Designing a minibinder against a RelE/ParE family toxin

How does a small protein hold on to a surface that is both oily and charged? This site, on a type II toxin-antitoxin system RelE/ParE family toxin from Varibaculum, is mostly helical and mixes hydrocarbon and aromatic side chains with arginine, lysine and glutamate. A binder must cover the nonpolar groups without leaving the charged ones stranded from water and partners.

The target sequence is: MGSYLIKYSDEALQDLKNIFEYIAIQLREPVIAAAQVNRIRECIRSLEQFPARNKVVAWEPWHSLEMRQIPVDNFIAFYTIDNDTSAVNVVRVFYGKRDVQSYVRQSS

The starting binder, of 69 residues, is: DESEEFKHFISVARSLAEEVPEDSDLARSLEKFIESLEKAIENPSEQTEEILEEARKSLKDFMVQLIEE

Structure prediction before any mutation:
């Protein structure tokens, strides 16, 4: 049973930095921030096994890019699978209430 | 005021350390970072705002190390 290497894009790392700074520094909730980061890490690590278990998103442009999503509490991590290199590429991490589809279409 | 911000950053670093194995390189880095902030509280500097900005960046980098480890 194959294991996948987890890779984070620069954008995903910046998303995580923004989330952490917001909770830990702006909201002054350091315990909550650290726990949230650890839960996100653990959830994304689970993609080392069976990353195709989550469906490709139904909307464009990410459907054609085979973008998948995995929820973590109020956040959603978006990723692709590269089977040629056995890698999971984590592309973005957004707050789940954000209208991600509209945001992505405006950014492209 | 500025002393309170350093104390808050120390609490952030300690909270990250709770999620890290005690014998890890990251745990040692967090401890040294905490010690440096404690010294900054005891020895105020004219460069306090610059030190705080660098500390904020370091905390985010520590978080990324935790994520990727």
């Amino acid at each position: 049973m194959g294991s996948y290497l987890i890779k984070y894009s620069d954008e995903a790392l910046q998303d995580l930095k923004n989330i952490f700074e917001y909770i830990a520094i702006q909201l002054r909730e350091p315990v909550i921030a650290a726990a949230q980061v650890n839960r996100i890490r653990e959830c994304i690590r689970s993609l080392e096994q069976f990353p195709a278990r989550n469906k490709v998103v139904a909307w464009e442009p990410w459907h054609s890019l085979e973008m998948r999503q995995i929820p973590v509490d109020n956040f959603i991590a978006f990723y692709t699978i590269d089977n040629d290199t056995s890698a999971v590429n984590v592309v973005r991490v957004f707050y789940g209430k954000r209208d991600v589809q509209s945001y992505v279409r405006q950014s492209s | 005021d500025e002393s309170e911000e350093f104390k808050h950053f120390i609490s952030v670093a300690r909270s990250l350390a709770e999620e890290v194995p005690e014998d890890s390189d990251l745990a040692r880095s967090l401890e040294k970072f905490i010690e440096s902030l404690e010294k900054a509280i005891e020895n105020p500097s004219e460069q306090t705002e610059e030190i705080l900005e660098e500390a904020r960046k370091s905390l985010k980098d520590f978080m990324v190390q935790l994520i990727e480890e």

All structures and outcomes here are computed rather than measured, with each predicted complex judged at its interface. The binder meets the target through its first and third helices and its tail. Each variant is compared with the parent sequence, the best design up to that point.

What happens with methionine in place of both Glu5 and Leu66 of the binder? The variant is predicted to bind much more weakly. In the parent, Glu5 in the first helix forms a salt bridge with the target's Arg28, while Leu66 in the third rests against the target's Arg41 and hydrogen bonds to it through the backbone. The variant has no reliable docking arrangement, and either replacement could be responsible.

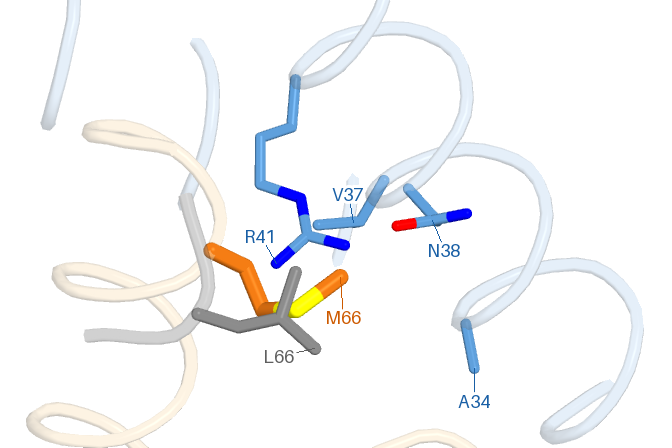
Methionine in place of Leu66, overlaid on the parent's pose near the target's Val37, Asn38 and Arg41, with the old side chain gray, the new one orange and target residues blue. The close-ups each come from a single predicted structure, whose polar contacts are dashed; a bond that most other predictions lack is treated as absent in the text.

How does alanine in place of Leu66 fare alone? Predicted binding is far weaker, and the binder's placement becomes uncertain. Alanine has the same backbone groups, so the likely loss is leucine's bulk against the target's Arg41.

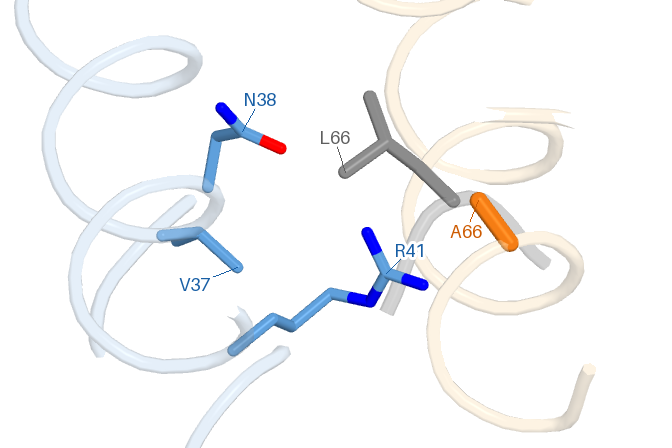
Alanine in place of Leu66, with the target's Val37, Asn38 and Arg41.

And arginine in place of Leu66? This too is predicted to bind much more weakly, with no dependable complex. Arginine is long, but it would bring a positive charge beside the target's Arg41, which plausibly repels it.

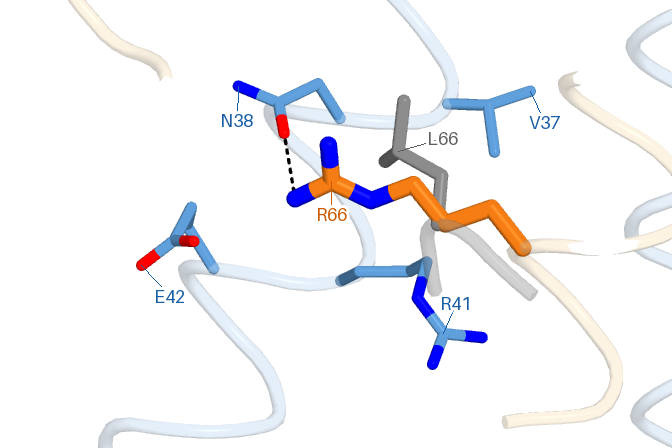
Arginine in place of Leu66, with the target's Val37, Asn38, Arg41 and Glu42.

What about leucine in place of Glu5? Much weaker binding is predicted, again without a trustworthy pose. Leucine cannot form a salt bridge, so this single replacement suggests that the target's Arg28 needs an acidic partner.

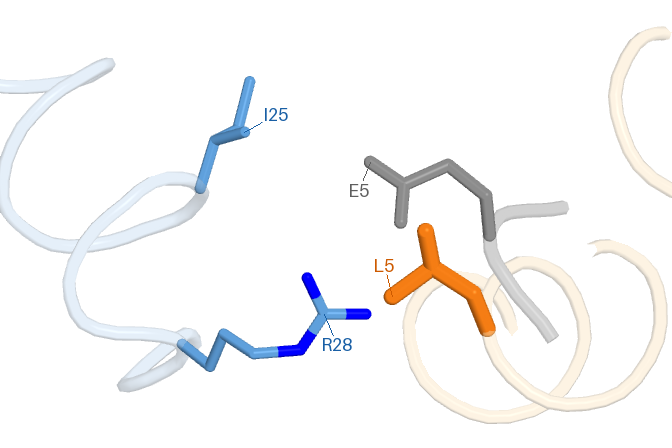
Leucine in place of Glu5, overlaid on the parent's pose near the target's Ile25 and Arg28.

What does aspartate in place of Glu5 do? It is predicted to bind more weakly, though the drop is smaller than with leucine. The charge survives, but the salt bridge dwindles to a glancing contact with the target's Arg28. One methylene shorter, aspartate probably reaches it less easily.

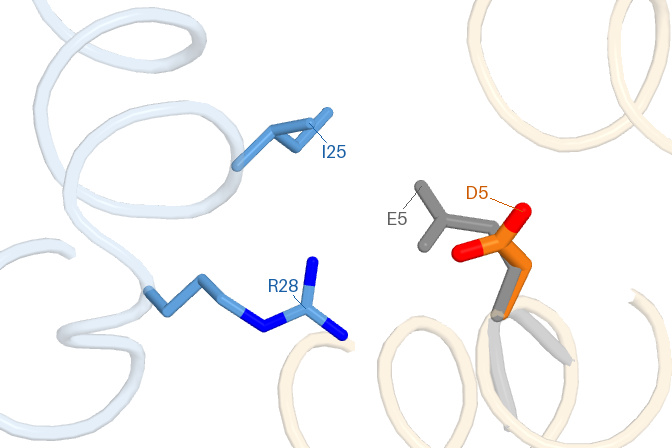
Aspartate in place of Glu5, with the target's Ile25 and Arg28.

Suppose we put alanine in place of Glu5 and tyrosine in place of the binder's Leu16? The pair is predicted to bind far more weakly, and no convincing complex emerges. Alanine removes the acid, while tyrosine may crowd the space where leucine meets the target's Phe20 and Ala34. Losing the acid could suffice, so we learn little about tyrosine.

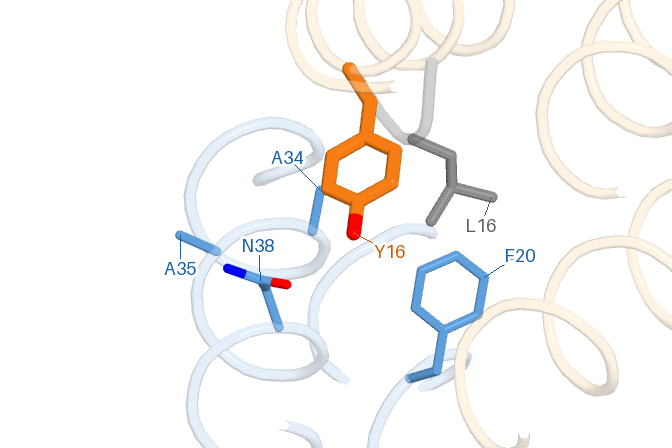
Tyrosine in place of the binder's Leu16, overlaid on the parent's pose near the target's Phe20, Ala34 and Asn38.

What follows from glutamine in place of Glu69, at the binder's tail? This variant is predicted to bind more tightly and becomes the parent sequence. Both residues hydrogen bond through the backbone to the target's Arg45, so the contacts do not explain the gain. Notice that an acid near an arginine is not automatically the favored choice.

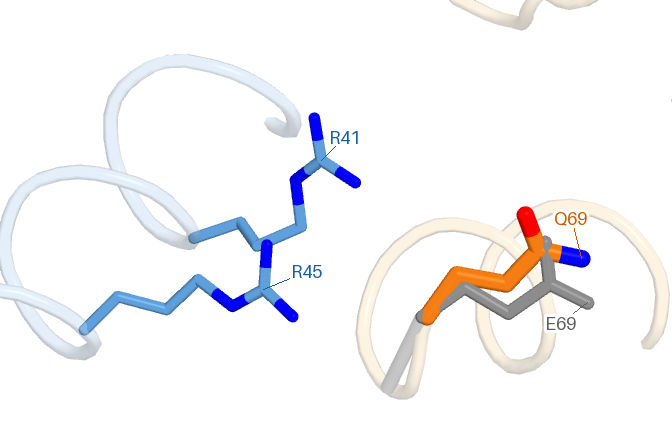
Glutamine in place of Glu69, with the target's Arg41 and Arg45.

What about alanine in place of Ser11 with leucine in place of Lys60? Together they are predicted to bind more tightly, and both pass into the parent sequence. In the first helix, Ala11 only grazes the target's Pro30, as serine did. In the third, Leu60 gives up lysine's salt bridge to the target's Glu21, but still lies against that residue and Lys17 and now reaches Phe20. The binder's Leu66 also gains contact with the target's Asn38. Better nonpolar burial may help, as may alanine's preference for helices, but neither replacement is tested alone.

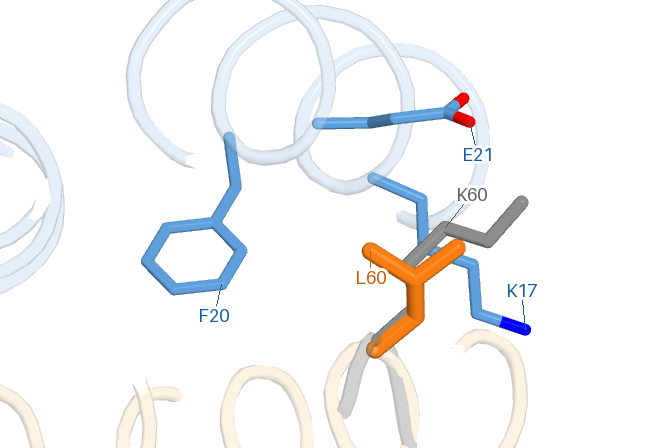
Leucine in place of Lys60, with the target's Lys17, Phe20 and Glu21.

How do tryptophan in place of Phe9 and phenylalanine in place of Ile67 fare? The prediction is for much weaker binding. Trp9, in the first helix, keeps the contact with the target's Ile25. Phe67, in the third, keeps the target's Tyr8, Leu16, Val37 and Arg41 and adds Ile40, while the binder's Leu66 loses Asn38. The larger rings may strain the fit, although the contacts alone hardly explain so large a drop.

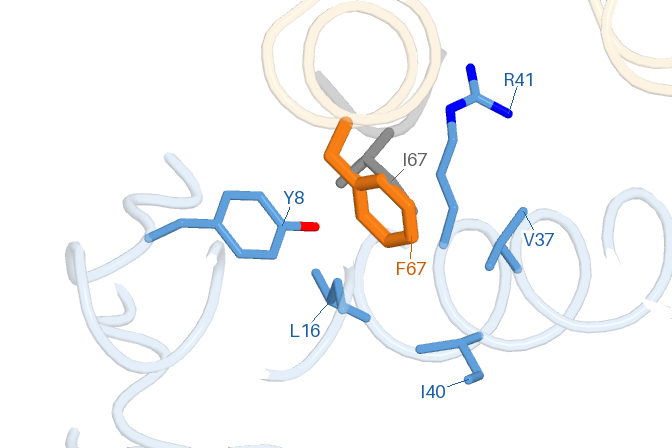
Phenylalanine in place of Ile67, with the target's Tyr8, Leu16, Val37, Ile40 and Arg41.

What if we combine aspartate in place of Glu5 with valine in place of Ile67? Predicted binding is about the same, and the parent stands. This time Asp5 does form the salt bridge with the target's Arg28, so its reach seems to depend on context. The smaller Val67 keeps the target's Tyr8 and Leu16 but lets go of Val37 and Arg41, at no evident net cost.

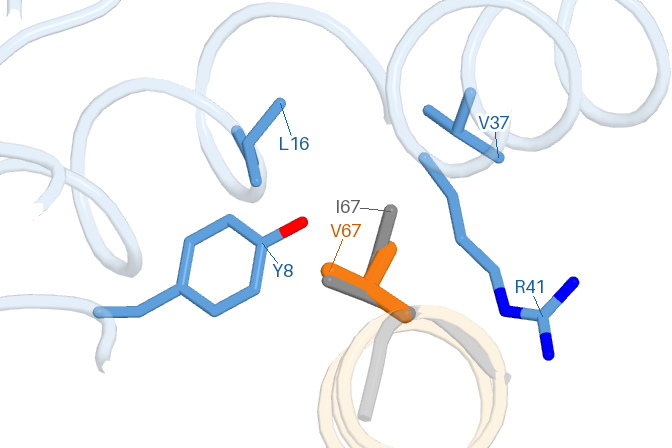
Valine in place of Ile67, with the target's Tyr8, Leu16, Val37 and Arg41.

And tyrosine in place of Leu59 with asparagine in place of Leu66? The variant is predicted to bind far more weakly and has no well-defined pose. Leu59, in the third helix, only brushes the target's Phe20. Small, polar asparagine may cover the target's Asn38 and Arg41 poorly, echoing alanine, but the tyrosine could also contribute.

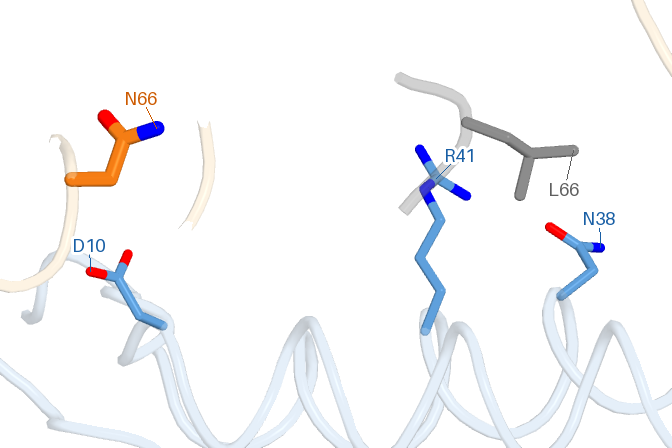
Asparagine in place of Leu66, overlaid on the parent's pose near the target's Asn38 and Arg41.

What comes of asparagine in place of His8 with valine in place of Ile67? Binding is predicted to be much weaker. His8, in the first helix, hydrogen bonds to the backbone of the target's Ala24 and lies against Arg28 and Pro30; Asn8 retains only Pro30. Val67 loses the target's Val37, and the binder's Ser15, Glu19 and Leu66 also shed contacts. Since valine was tolerated in another pairing, suspicion falls on losing the histidine.

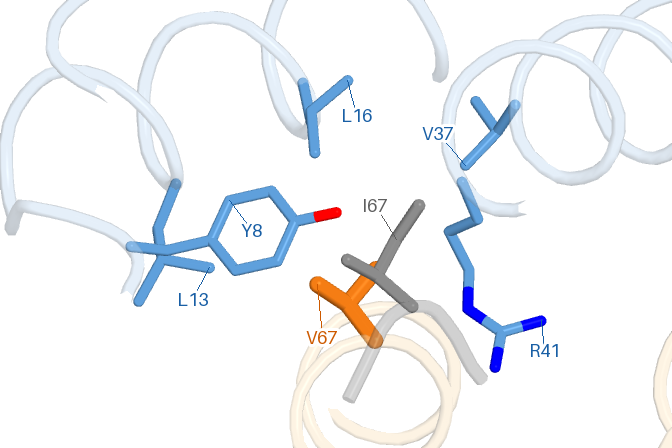
Valine in place of Ile67, with the target's Tyr8, Leu13, Leu16, Val37 and Arg41.

What about proline in place of Val12 and leucine in place of Ile67? These are predicted to bind far more weakly, with no credible placement. Val12 sits in the first helix against the target's Phe20, Ala24 and Pro30. Proline lacks the backbone hydrogen a helix needs, making it the likelier cause, though leucine's different branching is not tested separately.

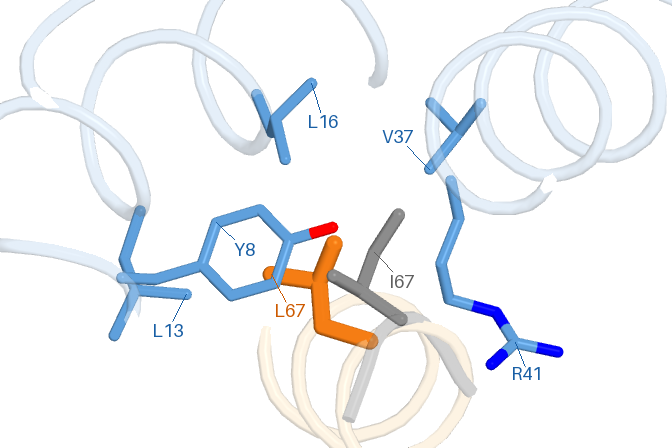
Leucine in place of Ile67, with the target's Tyr8, Leu13, Leu16, Val37 and Arg41.

How do histidine in place of Glu5 and phenylalanine in place of Leu59 compare with the parent? They are predicted to bind much more weakly, leaving the pose unresolved. Histidine offers the target's Arg28 no negative charge, which fits the earlier pattern and obscures any effect of a ring near the target's Phe20.

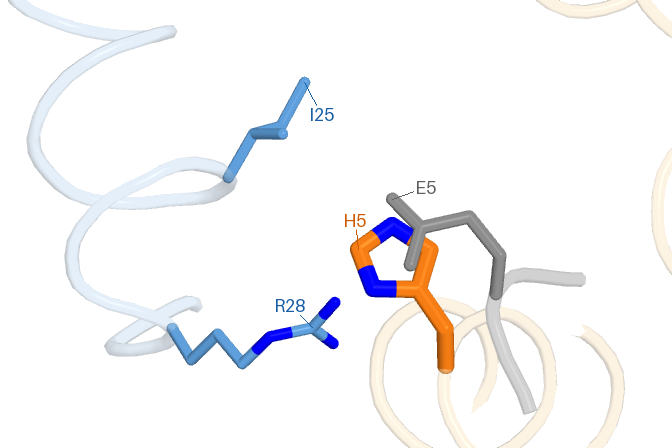
Histidine in place of Glu5, overlaid on the parent's pose near the target's Ile25 and Arg28.

Suppose we use methionine in place of Val12 and tryptophan in place of Ser15? Far weaker binding is predicted, and the docking is unreliable. In the parent, both first-helix residues touch the target's Pro30, and Ser15 hydrogen bonds to the backbone of its Val31. Larger side chains may not fit so close an approach, and tryptophan also removes serine's hydroxyl.

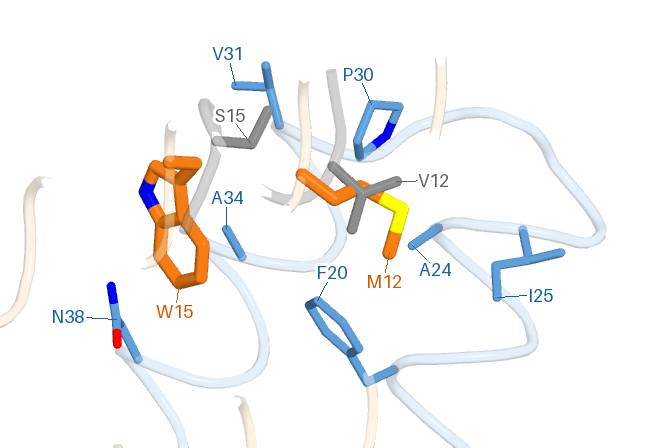
Methionine in place of Val12 and tryptophan in place of Ser15, with the target's Phe20, Ala24, Pro30 and Val31.

What happens with tyrosine in place of Leu66 and methionine in place of Glu68? The variant is predicted to bind about as tightly as the parent, which stays. Tyr66 keeps the backbone bond to the target's Arg41, lies against Val37, Asn38 and Arg41, and hydrogen bonds to Asn38. Met68, ending the third helix, settles against the target's Tyr8 and Leu13, which glutamate only skims. But the binder's Leu16 loses Phe20 and its Glu19 loses a hydrogen bond to Asn38, so gains and losses may cancel.

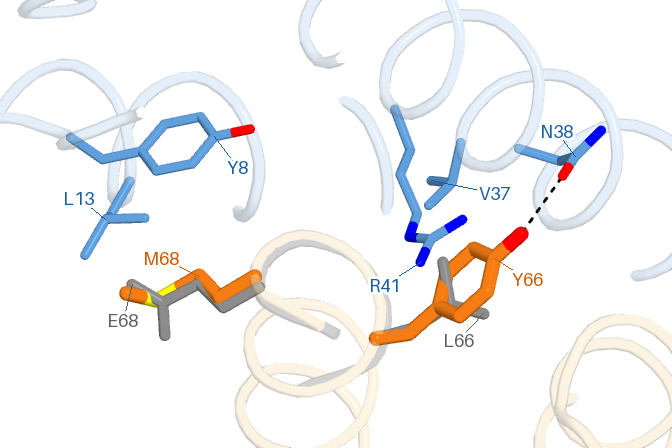
Tyrosine in place of Leu66 and methionine in place of Glu68, with the target's Tyr8, Leu13, Val37, Asn38 and Arg41.

And aspartate in place of Glu19 with tyrosine in place of Glu68? Predicted binding hardly changes, and neither is kept. In the first helix, the shorter Asp19 still touches the target's Asn38 but loses the hydrogen bond to it and the contact with Ala34. Tyr68 rests against the target's Tyr8, while the binder's Leu66 loses Asn38. Either these contacts matter little or they offset one another.

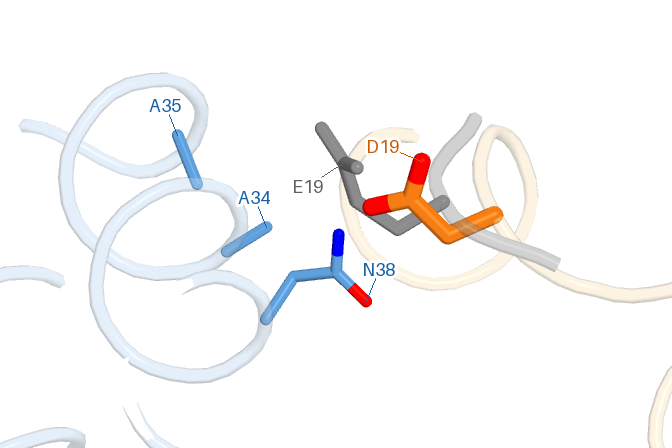
Aspartate in place of Glu19, with the target's Ala34, Ala35 and Asn38.

What about methionine in place of Leu60 with tyrosine in place of Leu66? The pair is predicted to bind about equally well, so the parent remains. Met60 covers the target's Lys17, Phe20 and Glu21 as leucine does, and Tyr66 repeats its added contacts. Meanwhile the binder's Leu16 and Arg56 lose the target's Phe20 and Ile25 respectively, perhaps the price of accommodating the new side chains.

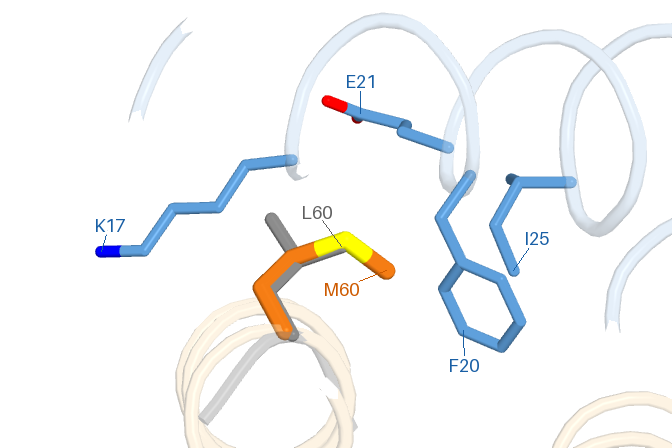
Methionine in place of Leu60, with the target's Lys17, Phe20, Glu21 and Ile25.

The best design overall carries Ala11, Leu60 and Gln69, has a confidently modelled interface, and is predicted to bind more tightly than the start. Its sequence is: DESEEFKHFIAVARSLAEEVPEDSDLARSLEKFIESLEKAIENPSEQTEEILEEARKSLLDFMVQLIEQ

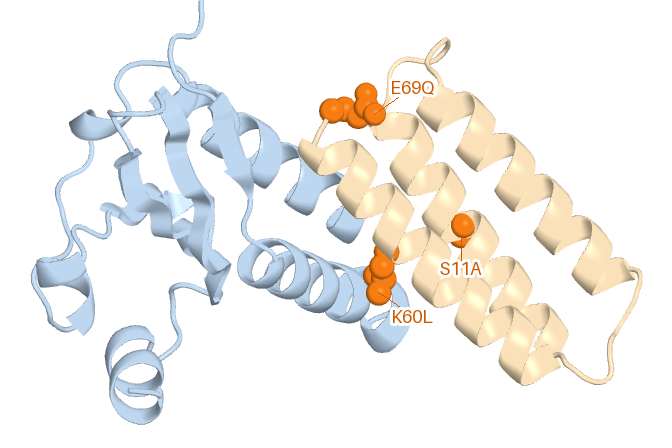
The final complex, with the target pale blue, the binder pale orange and the side chains that differ from the start as orange spheres.

So what does this target want from a binder? The predictions favor an acid at binder position 5, preferably glutamate, facing the target's Arg28, and a bulky uncharged residue at 66, leucine or tyrosine, against its Arg41. They favor glutamine over glutamate at 69 and, on paired evidence, leucine or methionine at 60 with alanine at 11.

Around these, the modelled interface uses the binder's Phe9, Val12, Leu16, Met63, Val64 and Ile67 to cover the nonpolar surface, His8 and Ser15 to bond to the target's backbone, and Arg56 and Asp61 to pair with its Glu21 and Lys17. Positions 19 and 68 appear more forgiving.

The predictions most clearly disfavor removing the acid at 5 and placing alanine or arginine at 66. Less certainly, they warn against losing His8, putting proline in the first helix, and enlarging the side chains at 9 and 67 or at 12 and 15.